The binder covers a mostly helical surface of its target, a VapC family toxin of a type II toxin-antitoxin system from Micrococcaceae. Leucines and valines form a hydrophobic patch there, bordered by charged and polar side chains.

Target sequence: MIIYVDTSAALKLVVEETESTAVAEYLSTAAHEANHLVASMLLHTELHCAGKRRDLPAQLINTVLAGINLVDLARSDLLYAPAMPGKLHSADAIHLATAIRLQTDVLVAYDVELVTAATDARLKALSPGGPR

Starting design, an 86-residue minibinder: NAEEERRRRRALYILIAAYVFVKQKENNPEKVIEYLEKKIELFRREGNEEMAEELEELKRKVEEEGEEAMDEVLEKLMELIEEVSQ

Predicted complex (target, then binder):
């Protein structure tokens, strides 16, 4: 199974929130059941920038990213992002376009608009420990 | 060994989140103690007694020294993160 990790999910591994235990458990379990955790290099930028804003050592961010297979963004991701369903912010639209190009089986995300857009695009979305 | 790698990854995530929480709540020892109690229970539920004991020591340090303990707690959490990731 190919699991696309959105920045909102990865950030919960760093910043403690209600769902943090559930997403950590889900991703730890998935990684050992012949599943692949994937994201694009956009996650690299977003997570490092979020860590920098919080004055966190880059080492913590690198440690989280090391557990995720980061792929390059493709020009097609940027071109298709505006055509995604709903009214997504740019980063979310790019994440969705990339998740679709990678033929991922599940998107792990917490933003309601992104989850809805993924469902409308026929990509299964999951928010461990969160509302459906 | 797949089960040990799963436990290692989960321990790593718990420790990273703990570091960030302590850094954000340095001025609130009571919240840090409460948070550490939750993570100690999480490690014990998984059977990771070694890590639970490490966090118990950190909790005791905060109980004894309050805000003065936080730099040492953060330093120890980083050491644990490095050990588990290696």
């Amino acid at each position: 199974m190919i699991i696309y990790v959105d920045t909102s999910a990865a950030l919960k591994l760093v910043v403690e929130e209600t769902e943090s235990t559930a997403v950590a458990e889900y991703l730890s379990t998935a990684a050992h059941e012949a599943n692949h955790l994937v994201a694009s290099m956009l996650l690299h930028t977003e997570l490092h920038c979020a860590g920098k804003r919080r004055d966190l050592p880059a080492q913590l961010i690198n440690t989280v990213l090391a557990g995720i297979n980061l792929v390059d963004l493709a020009r097609s991701d940027l071109l298709y992002a505006p055509a995604m369903p709903g009214k997504l912010h740019s980063a979310d639209a790019i994440h969705l376009a990339t998740a679709i190009r990678l033929q991922t089986d599940v998107l792990v995300a917490y933003d309601v608009e992104l989850v809805t857009a993924a469902t409308d695009a026929r990509l299964k979305a999951l928010s461990p420990g969160g509302p459906r | 060994n797949a089960e040990e790698e799963r436990r290692r990854r989960r321990a790593l995530y718990i420790l990273i989140a703990a570091y960030v929480f302590v850094k954000q709540k340095e001025n609130n020892p009571e919240k840090v103690i409460e948070y550490l109690e939750k993570k100690i229970e999480l490690f014990r539920r998984e059977g990771n007694e070694e890590m639970a004991e490490e966090l118990e020591e950190l909790k005791r340090k905060v109980e004894e020294e309050g805000e003065e303990a936080m730099d040492e707690v953060l330093e120890k959490l980083m050491e644990l993160i490095e050990e588990v990731s290696q």

The binder lays helix 1 across the patch, with support from helices 2 and 4. All structures and effects on binding here are computed predictions, not measurements. Each variant is made from and compared with the template, the best design so far.

The first variant puts leucine in place of Val20 on helix 1, and predicted binding is much weaker. The valine rests against the target's Val14 and Leu56, whereas the leucine variant has no reliable placement on the target. The extra carbon may crowd a tight spot.

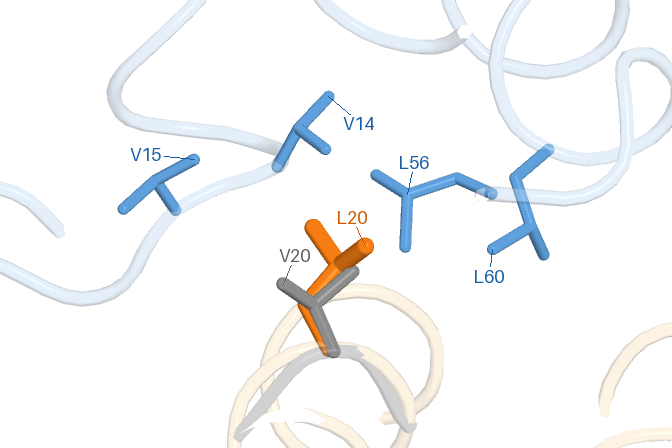
Leucine (orange) in place of Val20 (gray), overlaid on the template's pose, with target Val14, Leu56 and Leu60 in blue. Here and below, any dashes link polar atoms that lie close in one sampled model; a bond that most other predictions lack is treated as absent in the text.

With valine in place of Ile16 and glutamate in place of Gln24, both on helix 1, the design is expected to be a much stronger binder. The valine keeps isoleucine's contacts with target Val14, Leu60 and Thr63 but gives up Val64. Where glutamine only grazes target Arg54, glutamate forms a salt bridge. The charge pair is a plausible cause, though neither swap is tested alone. This variant becomes the template.

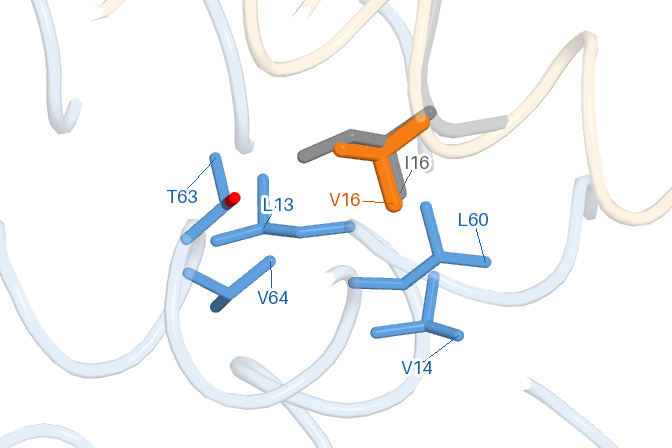
Valine in place of Ile16, with target Val14, Leu60, Thr63 and Val64.

Serine in place of Val20 leaves predicted binding about the same. Serine still touches target Leu56 and trades packing against Val14 for a hydrogen bond to its backbone. Nearby packing shifts, and the bridge to target Arg54 is lost. A small polar residue seems tolerable here, but the template keeps valine.

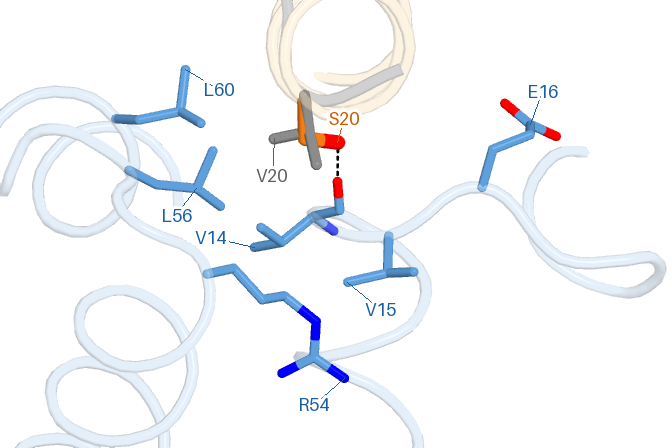
Serine in place of Val20, with target Val14, Arg54 and Leu56.

Combining valine in place of Arg10 with leucine in place of Val20 makes predicted binding much weaker. In the template, Arg10 on helix 1 lies against target Glu25 and Ser28. The variant yields no dependable complex, as with leucine alone, so that swap may be enough to explain the loss.

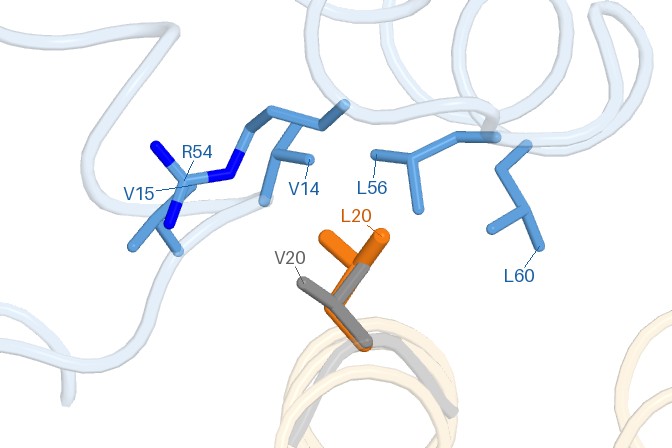
Leucine in place of Val20, overlaid on the template's pose beside target Val14, Arg54 and Leu56.

Tyrosine in place of Ala17 on helix 1 is expected to give a weaker binder. Alanine hardly reaches the target, while tyrosine touches target Leu13, Val14, Val15, Glu16 and Ser20 and hydrogen bonds to the Lys12 backbone. Earlier in the helix, however, binder Arg6 loses target Thr29 and His32, and binder Arg9 loses target Ala31. The rigid ring may win its contacts by levering that end away.

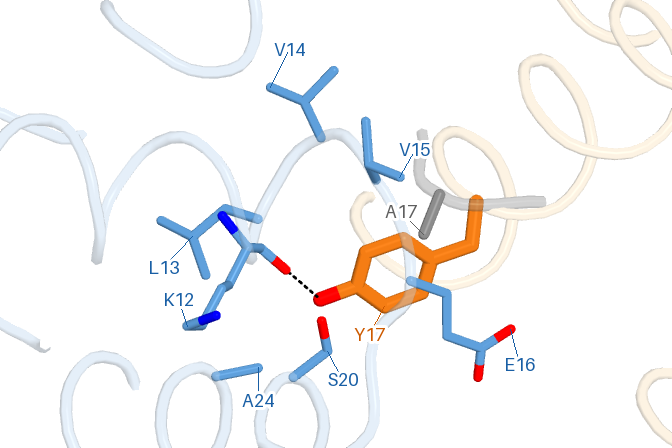
Tyrosine in place of Ala17, with target Lys12 through Glu16 and Ser20.

With phenylalanine in place of Val20, predicted binding is much weaker. Valine's fit against target Val14 and Leu56 gives way to an uncertain binding arrangement. Taken with leucine and serine, this suggests that size matters more here than hydrophobicity.

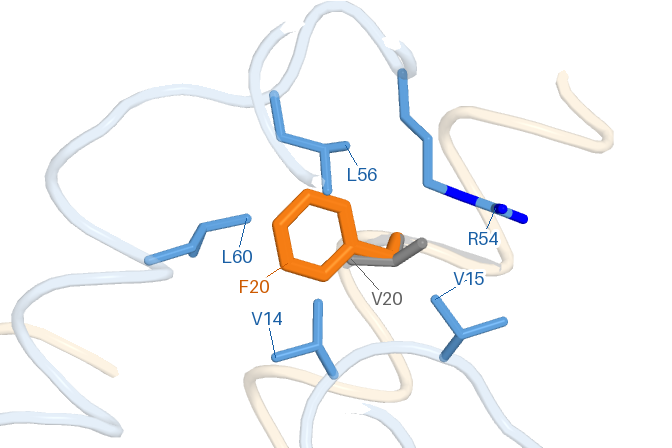
Phenylalanine in place of Val20, overlaid on the template's pose near target Val14, Leu56 and Leu60.

Threonine in place of Arg9 on helix 1 makes predicted binding stronger. Arginine touches target Ser28 and Ala31 and hydrogen bonds to the Gly67 backbone; threonine keeps Ser28 and bonds to His32 instead. Binder Glu5 also gains packing and a backbone hydrogen bond with that histidine, and binder Tyr13 reaches target Ser28. The shorter side chain probably lets this end of the helix settle closer. The swap joins the template.

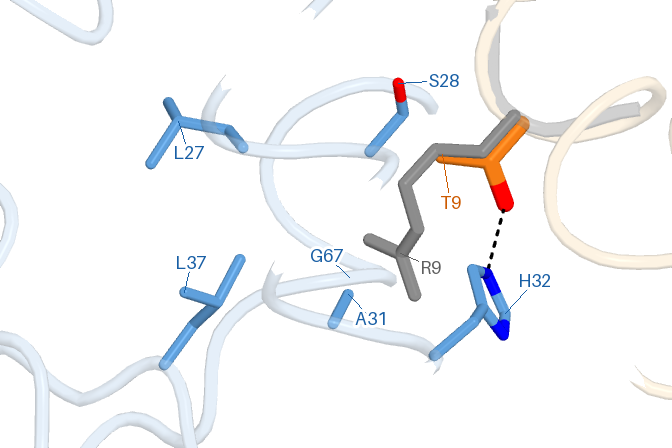
Threonine in place of Arg9, with target Ser28, Ala31, His32 and Gly67.

A variant with tryptophan in place of Tyr35 on helix 2 and tyrosine in place of Ile81 on helix 4 is expected to be a much weaker binder. Tryptophan stays against target Glu16 but loses the hydrogen bond. The new tyrosine, replacing a marginal contact, meets target Gln59, Leu60 and Thr63, with hydrogen bonds to Thr63 and the Gln59 backbone. The lost bond or the added bulk at either site could be responsible.

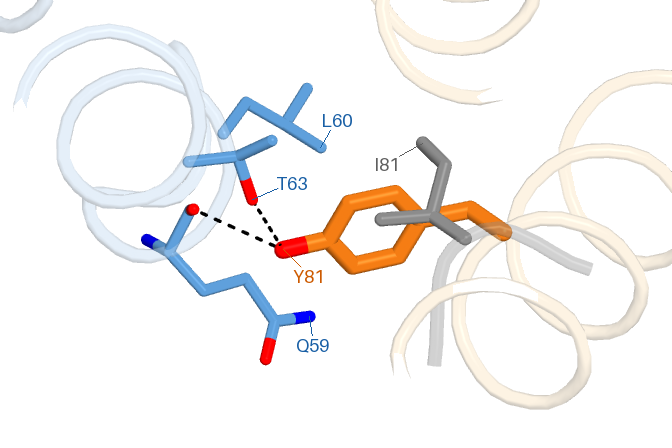
Tyrosine in place of Ile81, with target Gln59, Leu60 and Thr63.

Phenylalanine in place of Arg6 on helix 1 weakens predicted binding. Arginine lies along target Thr29 and His32, while the ring sits on Ser28 and His32. Binder Ala2 gains a backbone hydrogen bond with the histidine, but binder Glu5 and Thr9 lose their bonds to it, so the ring appears to disturb a useful polar network.

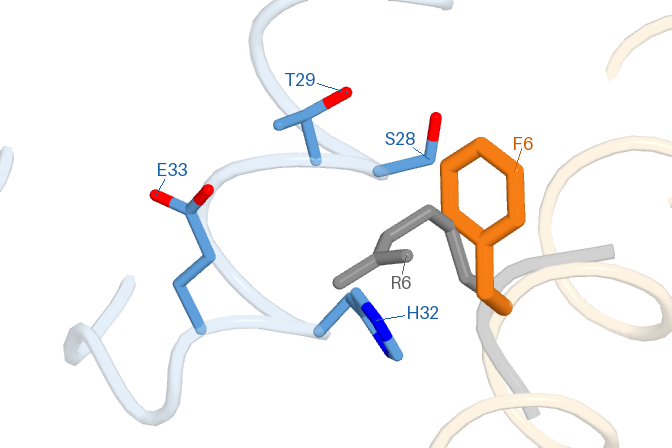
Phenylalanine in place of Arg6, with target Ser28, Thr29 and His32.

With arginine in place of Glu5 and lysine in place of Tyr35, predicted binding is much weaker. Arginine only brushes target Ala31 and His32, and the bonds from binder positions 5 and 9 to that histidine disappear. Lysine, despite its complementary charge, does not take over tyrosine's hold on target Glu16. Separate parts of the interface loosen together, so neither swap can be singled out.

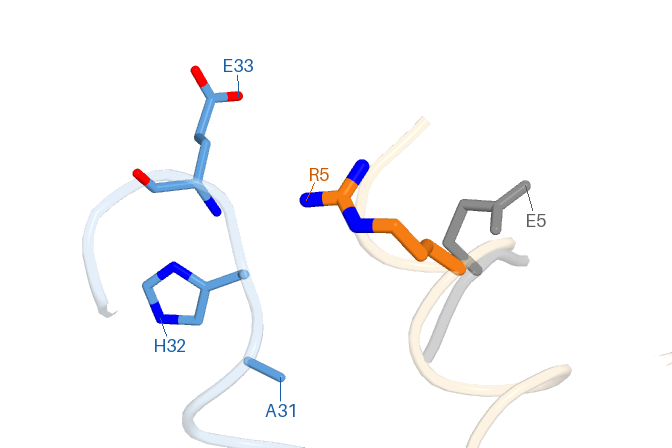
Arginine in place of Glu5, with target Ala31, His32 and Glu33.

Alanine in place of Tyr13 on helix 1, paired with leucine in place of Lys39 on helix 2, is expected to make a much weaker binder. The swaps remove a ring that covers target Leu13, Ala24 and Ser28 and a charge that pairs with target Glu16. No trustworthy complex emerges, and either loss could contribute.

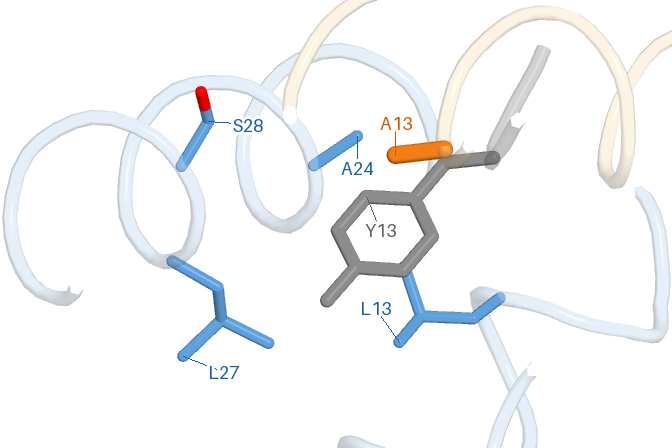
Alanine in place of Tyr13, with target Leu13, Ala24, Leu27 and Ser28.

With serine in place of Tyr13 as the only swap, predicted binding is again much weaker. Serine retains just a faint contact with target Ala24, and binder Arg6 comes away from target Thr29 and His32. The large ring likely both fills this part of the surface and steadies the start of helix 1.

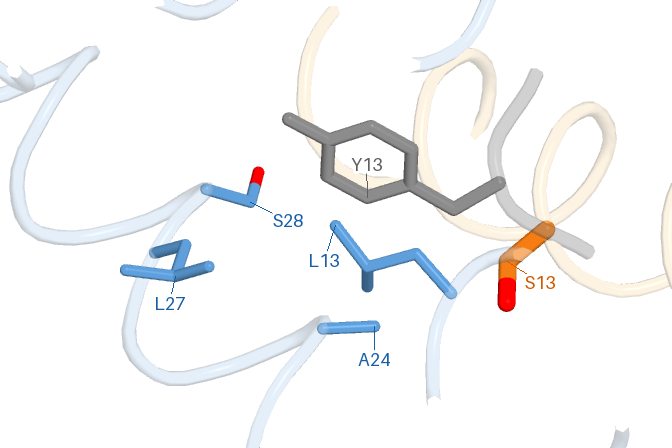
Serine in place of Tyr13, with target Leu13, Ala24, Leu27 and Ser28.

Phenylalanine in place of Tyr19 on helix 1, together with leucine in place of Glu82 on helix 4, is expected to give a much weaker binder. The tyrosine rests on target Pro57 and Leu60, and the glutamate hydrogen bonds to target Gln59. Both swaps remove polar groups, but the variant cannot be placed reliably, so the contacts leave the cause open.

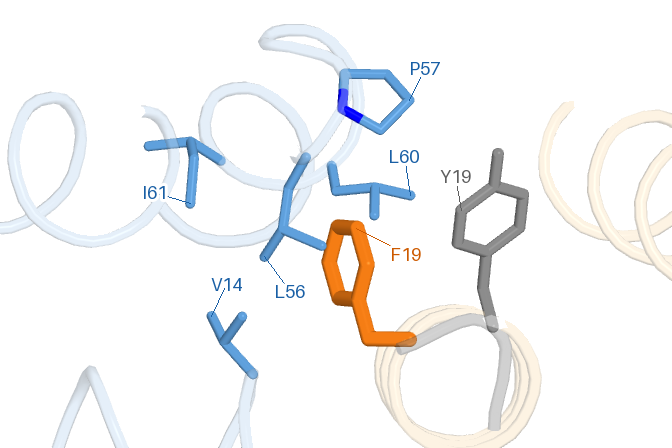
Phenylalanine in place of Tyr19, overlaid on the template's pose with target Leu56, Pro57 and Leu60.

Methionine in place of Arg10 and arginine in place of Lys39 leave predicted binding essentially unchanged. Methionine gives up the salt bridge to target Glu25 but lies against it and Ala24. The new arginine preserves the bridge to target Glu16 and adds a hydrogen bond to Thr21, while binder Glu5 loses its backbone hydrogen bond with target His32. Gains and losses may cancel, and the template stands.

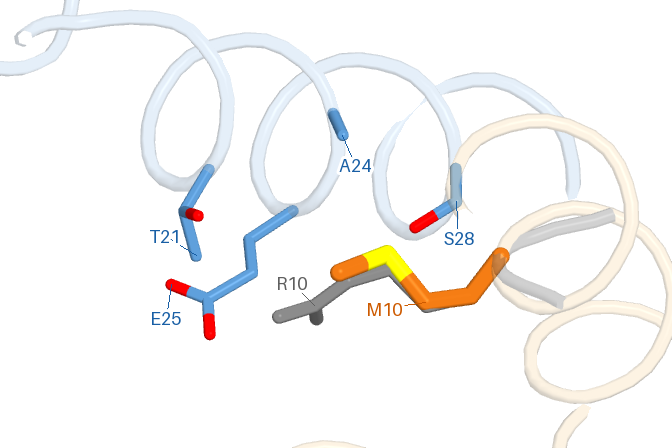
Methionine in place of Arg10, with target Thr21, Ala24, Glu25 and Ser28.

Methionine in place of Arg10 together with arginine in place of Ala17 is expected to give a stronger binder. Methionine again lies on target Ala24 and Glu25. Arginine spreads over target Leu13, Val14, Val15, Glu16 and Ser20, as tyrosine does, but adds a salt bridge to Glu16 and leaves the start of helix 1 in contact with the target. Its flexibility and charge probably suit this site, though the swap is not tested alone. Both swaps enter the template.

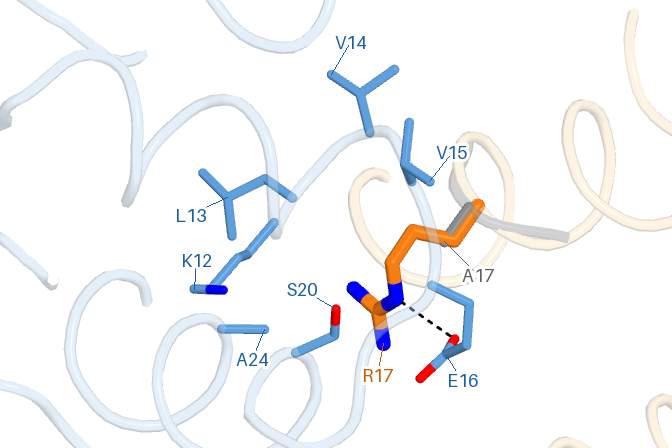
Arginine in place of Ala17, with target Leu13 through Glu16 and Ser20.

With alanine in place of Val20 and methionine in place of Glu82, predicted binding holds roughly steady. Alanine keeps target Leu56 but loses Val14, and methionine touches target Gln59 without the hydrogen bond. As with serine at binder position 20, neighboring packing shifts and the bridge to target Arg54 goes. Neither swap is kept.

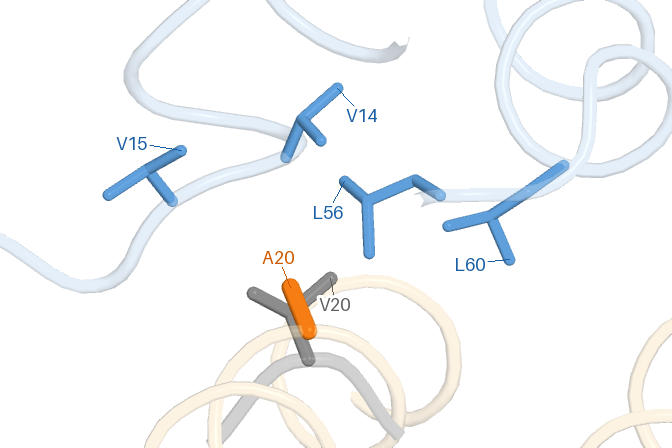
Alanine in place of Val20, with target Val14, Leu56 and Leu60.

The best design carries Thr9, Met10, Val16, Arg17 and Glu24. Its interface is modelled with confidence, and it is expected to be a much stronger binder than the start.

Final sequence: NAEEERRRTMALYILVRAYVFVKEKENNPEKVIEYLEKKIELFRREGNEEMAEELEELKRKVEEEGEEAMDEVLEKLMELIEEVSQ

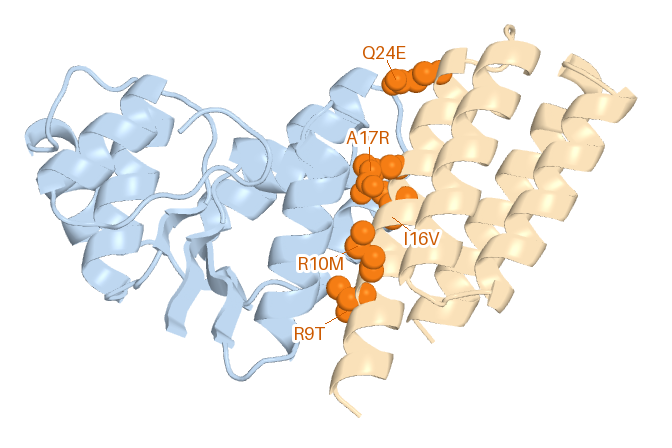
The final complex, with the target pale blue, the binder pale orange and the side chains that differ from the start as orange spheres.

The predictions favor a helix 1 whose side chains match the room available: a large aromatic at position 13, valine at 16, and nothing bigger than valine at 20. Around that core, they favor binder Thr9, flanked by Glu5 and Arg6, at target His32, and binder Glu24 opposite target Arg54. At target Glu16 they favor binder Arg17, Tyr35 and a positive residue at 39. Methionine fits at binder position 10, and binder Tyr19 is worth keeping, although its own contribution is unresolved. The predictions discourage shrinking Tyr13, enlarging Val20, placing rings at binder positions 6 or 17, and combinations that give up Tyr35's hydrogen bond. Extra contacts at one position do not ensure stronger predicted binding when others slip away.